Mutations in a Minibinder against a Negativicutes Exopolyphosphatase

The target was the exopolyphosphatase / guanosine-5'-triphosphate,3'-diphosphate pyrophosphatase of Negativicutes.

Target sequence: MVHAIIDIGSNSIRLAIYKVDEDQLTILLNKKYTAGLAAYVKNEEMTQVGIDKTCEVLDEFKVLLDAFHITNVSAFATAALRNISNSAAAIEQITKKTGVVVTVLSGTEEATLDFIGATHATQTKTGLLLDIGGASTELVLYEDGLIVNAVSLPIGSLNAYGQYVHYLLPNKSERKAIKEAVLAELSKITDLDSAKQAFVCGVGGSIRAAGKINNYLFNLPLDTDEIKAPNVKKMIKLLENDEEDDLISSETLNILLKTVPDRIETILPGMIILHTLIKYFKSETIVVSKSGVREGYLYKNIIFPKKTSDKSIPTNKTKGQAKGEPASQPTDAQKVRKMPKAAKTPRAPKIAKEMADKTKPEKIEQEKIVAEVQDGQSKES

Starting minibinder: VLYRSIRMKITPFPGGKLIINIIFIDIDEDGERTVEELEIFIQNPDDFPPMIRILLFILFRHLRRR

Predicted complex (target, then binder):
């Protein structure tokens, strides 16, 4: 059977279409609108323009779904529509205008779905899941296939860039400030077990980008999905700027353009978050997952709805957790560290601001189609 | 729409797997940029006909947005 996921995020709105065979998911299509919903938040409210933009994107997705007779559709929203003061009103309006029922995920629900999606196919039953996003980082401690603790830190690669980095790359003091901010957020979590977590399951764009750089710098096969923990520090050292003028070296620029040209501003902040966390947990190995919240949503709510309600529900310890084999049960009040202030919108990347300020093209050009064939290497556009 | 760019890349993988990436960039009369990205995953030869039909539908619909 075919099932579609609509994922309404801070910068992007996604339609992902999957083939579902028993408990196996195969991605068929991924369509992404860079809607920039964070730019439509004023005074902690989403503006009508932002709501209308969301509705336009969802209507375009519906045209595709209708044309191909795809009727199994689930939609959810994360931080962009969760962390606004008019969340309920915005969601109600979107649902009324588009007919798409949108579920708002809590930070704990998001972290749990990441866990379910990323660890479904893995044989490692004990470890740490990390999802380093733009505005938050989700941590899930798991043991014997069960969640022990799930928390969200209000720091991600984009808001760390915005808050701590003056120019393009973080200097020595800015790198230290990011590390200390991560440790400060960790210290606020009173029930977080800091025991060794040798195995890390990495989810999200920052960790996938770190994987690409790892494979390039250490001459590994392109499909390598493992990062040795010591390599994270080595990558940071190879990419950092030693001088106080805060410019990028030609060598660093060439590496970034060859691997992750869309993440020049955020990759070092993301790697510093990763390095701080793997050092805190004394981790040895990071496995990069291609599955996350969308796949987790399908597993929990579509494929195994009774199973998720009985056992692996990420809610309070009083429900669905009674039959697990956890060493300890996390408390509900300490599982989730949401970003209390929306730092992801106050500062755009410096390069992106300058590009957004253009008034118009010099002349009108006709549409242009470029076809490329690649031999299994990643490509920047 | 004042300006439109469409870029396509095809990446072959072992086992007859293909990924088709398309980037659509539109600039309107106010200078506002819209970026859309499409990935189509052909996991085996049997997926090719239905996935190509979806690709063509998206391309034709995008071309008609003028």

All structures and outcomes here were computed, with variants judged by a predicted score and not by experiment.

1. M8->K, in the binder's first strand, was far inferior to the starting design by the score. The methionine had only grazed target V370, yet with lysine no reliable complex was predicted. So faint a contact could hardly explain the loss, and the charge may instead have disturbed the binder's own packing.

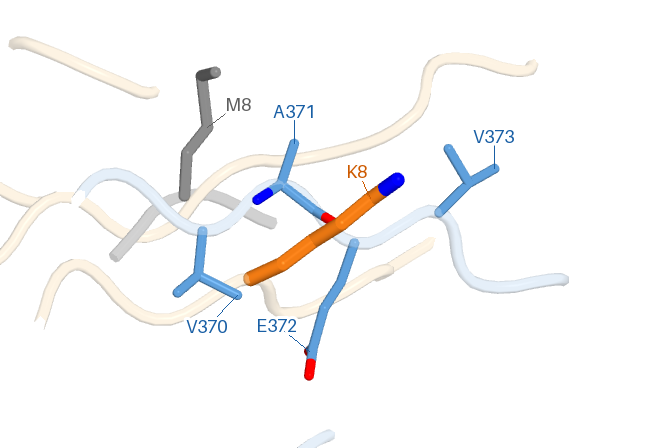
M8->K laid onto the earlier pose near target V370 to V373, with the old side chain gray, the new one orange and target residues blue. Dashes in these pictures mark polar contacts in a single prediction; the text goes by what most predictions agree on, which may be fewer bonds.

2. R33->I, in the third strand, was expected to be a much weaker binder. The arginine had no stable contact with the target, but the variant could not be placed with confidence. The contacts offered no explanation, and the starting design remained the incumbent.

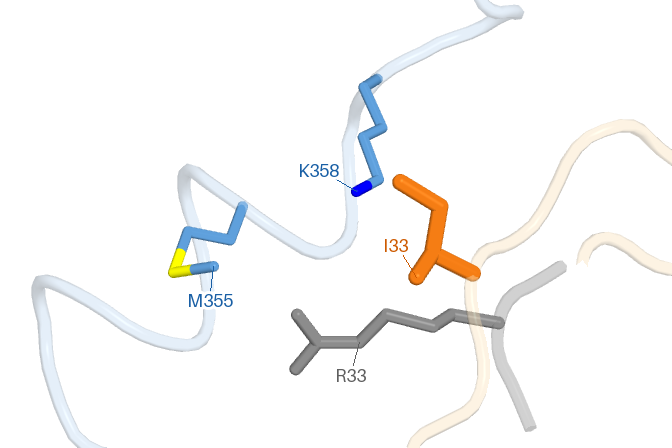
R33->I laid onto the earlier pose, with target M355 and K358.

3. K9->Y, in the first strand, was superior by the score and became the incumbent. Neither lysine nor tyrosine touched the target consistently, although the pose shifted. Tyrosine is well suited to strands, so an indirect benefit was conceivable, but no contact accounted for the gain.

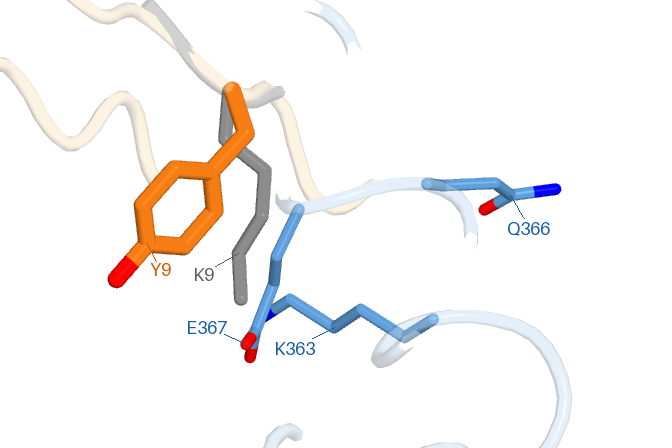
K9->Y near target K363, Q366 and E367, with the old binder laid onto the new pose.

4. R4->I + R53->L was expected to bind more weakly than the incumbent and was dropped. In the first strand, R4 had formed a salt bridge with target D375, which isoleucine could not replace. In the helix, R53 had rested against target F68, which leucine scarcely reached. As the pose moved, binder P12 met target D223 and binder M51 met target L29, while binder Q43 left target T26. Either mutation could have been responsible.

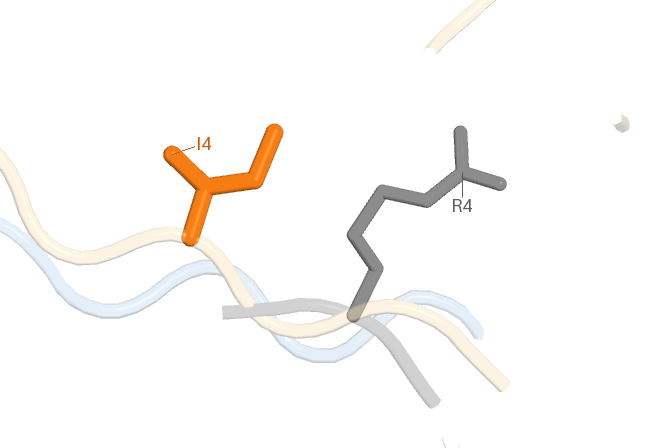
R4->I, with the old binder laid onto the new pose and no target residue near enough to draw.

5. V35->H + I58->E was superior by the score and was carried forward. Histidine kept the third strand's backbone hydrogen bond to target T34, a bond that needs no particular side chain. In the helix, I58 had packed against target L64; glutamate preserved that contact and also formed a salt bridge with target K31. Its methylene groups could lie against the leucine while its carboxylate met the lysine.

In the shifted pose, binder E36 and L38 lost their contacts with target K31, and binder R53 left target F68. Binder R61 gained a hydrogen bond to the backbone of target E60 but approached the like charge of K31. The new salt bridge was a plausible source of the gain, although neither mutation was tested alone.

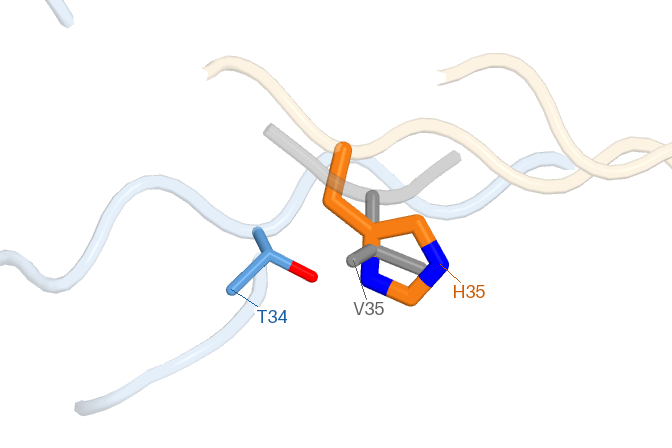
V35->H beside target T34.

6. H35->V + I54->M was about level with the incumbent by the score and was not adopted. The restored valine kept the backbone bond to target T34. In the helix, methionine retained isoleucine's contact with target F68 and also reached target L29, with a shift in pose. Unless the two effects cancelled, both positions tolerated either residue, which pointed toward E58 as the more useful part of the previous variant.

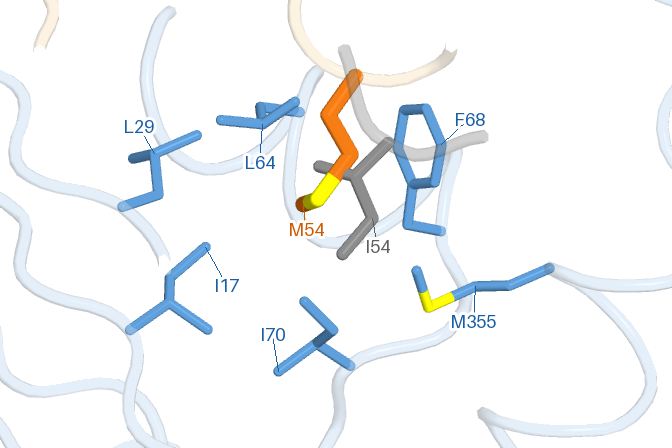
I54->M among target I17, L29, L64, F68, I70 and M355.

7. For I6->W + F57->L, the expectation was a much weaker binder. Position 6, in the first strand, made no lasting target contact with either residue. F57, in the helix, had covered target V63, L64, A67 and F68, whereas the smaller leucine only brushed L64 and A67. The pose changed, costing binder E39 a hydrogen bond to target N30, binder I40 its packing on target L29, and binder R61 its bond to the backbone of target E60. Poorer coverage of the hydrophobic patch was a likely cause, but the bulky tryptophan might also have strained the fold.

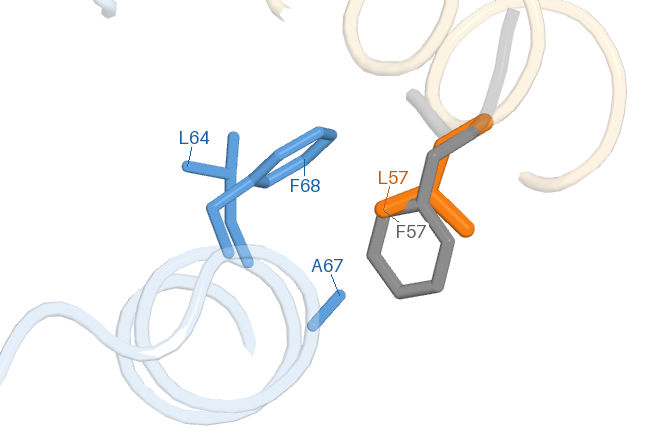
F57->L against target L64, A67 and F68, with the old binder laid onto the new pose.

8. M8->K, now made in the incumbent carrying Y9, H35 and E58, was far inferior by the score. Here the methionine had no persistent target contact at all, yet lysine again left the complex without a dependable pose. This strengthened the inference that M8 mattered within the binder itself.

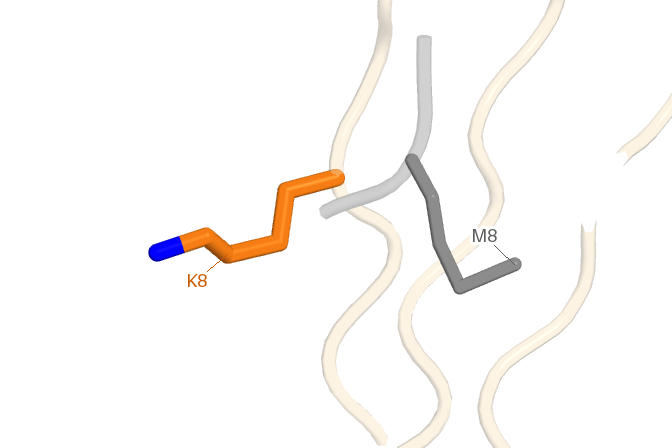
M8->K laid onto the earlier pose, with no target residue close enough to show.

9. V1->S + M8->K was expected to be a far weaker binder than the incumbent. Neither V1, at the amino terminus, nor M8 had engaged the target steadily, and no credible pose emerged. Since K8 alone had done the same, little could be learned about the serine.

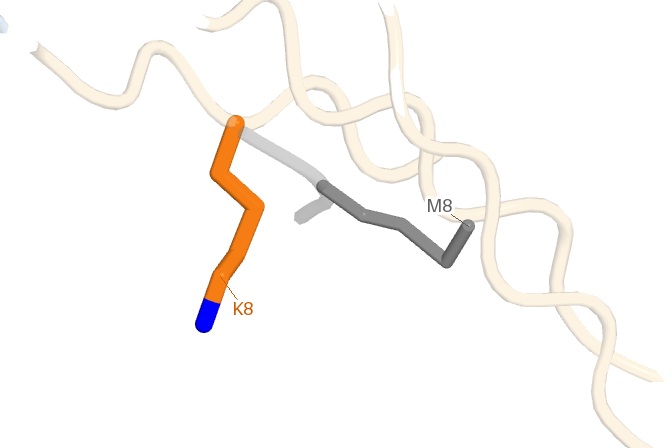
M8->K from the double variant, laid onto the earlier pose with no target residue in range.

10. By the score, I6->L + R7->E was far inferior. Both mutations lay in the first strand. Unlike isoleucine, L6 reached the target, packing on A371 and forming a backbone hydrogen bond with it. R7 had lain against target I369, while E7 met target K368 and V370. In the altered pose, binder P12 touched target I364, and binder E36 and L38 regained target K31.

However, binder E39, I40 and R61 lost the same interactions as in variant 7, which had also replaced I6. The new contacts apparently did not compensate for those losses, though the two mutations could not be separated.

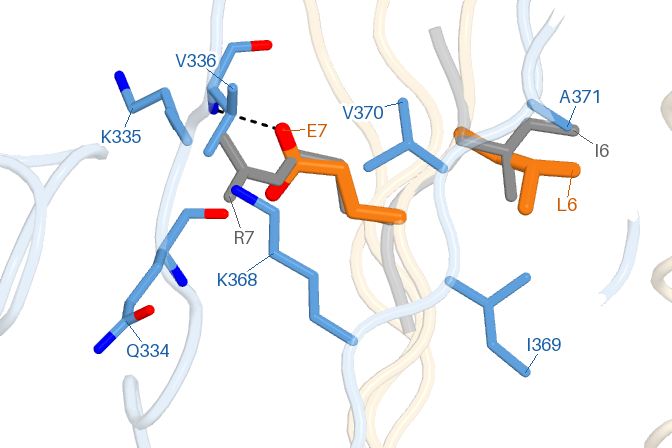
I6->L + R7->E near target Q334 to V336 and K368 to A371, with the old binder laid onto the new pose.

11. S5->E + M8->K was expected to bind much more weakly. S5, in the first strand, had lightly touched target V373, and M8 had no regular partner on the target. As with every K8 variant, the binder could not be positioned reliably, so any effect of the glutamate was hidden.

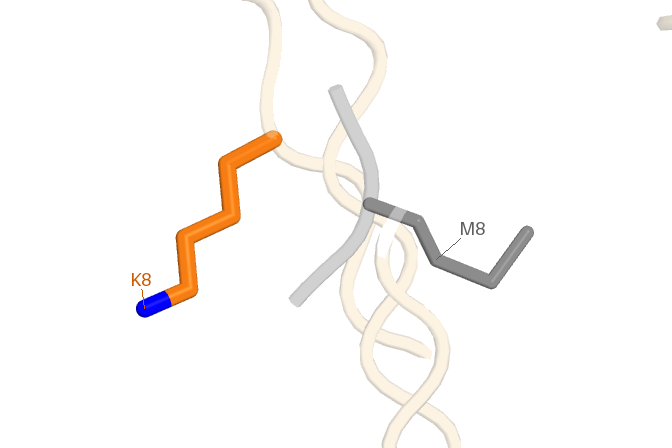
M8->K from the variant also carrying S5->E, laid onto the earlier pose with no target residue nearby.

12. Y9->K was roughly equal to the incumbent by the score, and tyrosine stayed. Y9 had no settled target contact, and the restored lysine only skimmed target E380 in a shifted pose. The advantage of tyrosine in variant 3 thus did not reappear alongside H35 and E58, for reasons the contacts did not reveal.

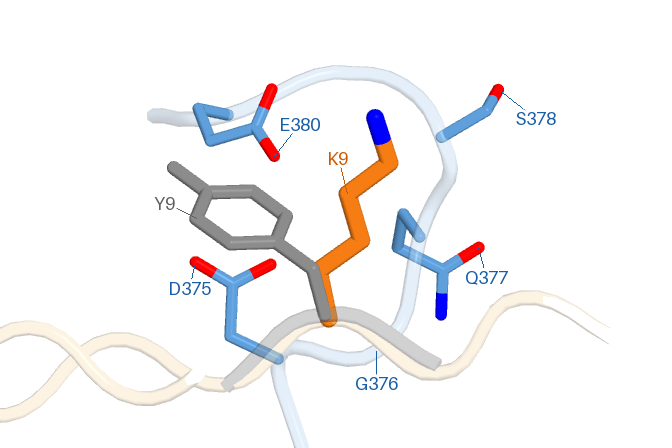
Y9->K near target D375 to S378 and E380, with the old binder laid onto the new pose.

13. E37->Y, in the third strand, was expected to be a weaker binder and was not kept. Tyrosine preserved the backbone hydrogen bond and packing with target K32 but could not reproduce glutamate's salt bridge to it. The pose shifted, binder R61 lost its bond to the backbone of target E60, and binder R65 moved away from the like charge of target K31. The result suggested that the charge at position 37 contributed beyond packing alone.

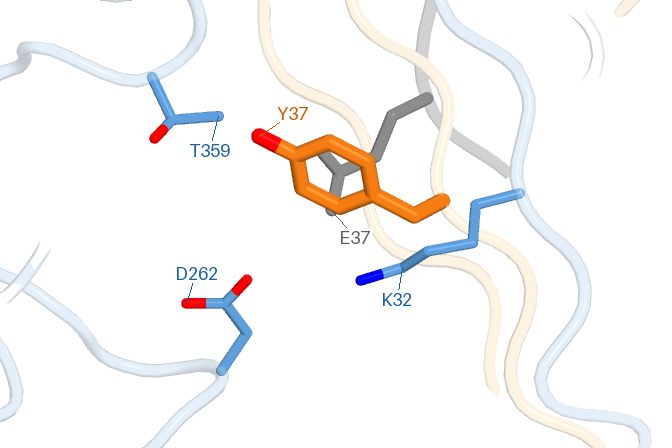
E37->Y with target K32, D262 and T359.

The best design overall was variant 5, which carried K9->Y + V35->H + I58->E. It was superior to the start by the score, and its interface was predicted with confidence.

Final minibinder: VLYRSIRMYITPFPGGKLIINIIFIDIDEDGERTHEELEIFIQNPDDFPPMIRILLFELFRHLRRR

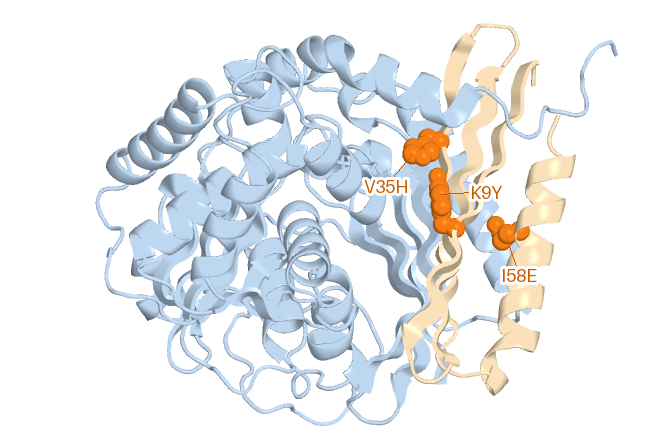
The final complex, with the target pale blue, the binder pale orange and side chains that differ from the start as orange spheres.

The predictions favored a binder that paired its third strand with the target's, through backbone bonds from positions 35, 37, 39 and 41 to target T34, K32, N30 and L28. Position 35 appeared to accept valine or histidine, whereas position 37 did better with an acid facing target K32. Hydrophobic binder residues L38, I40, F41 and M51 covered target I27 to L29, although they were never varied.

On the binder's helix, the favored arrangement was a large aromatic at 57 over target V63, L64, A67 and F68, with isoleucine or methionine at 54. Glutamate at 58 complemented target K31, and arginines at 61 and 65 paired with target E60. The predictions argued against lysine at binder position 8 and isoleucine at 33, though the original residues had little or no target contact. Less certainly, since the mutations came in pairs, they discouraged shrinking F57 or replacing R4, I6, R7 or R53.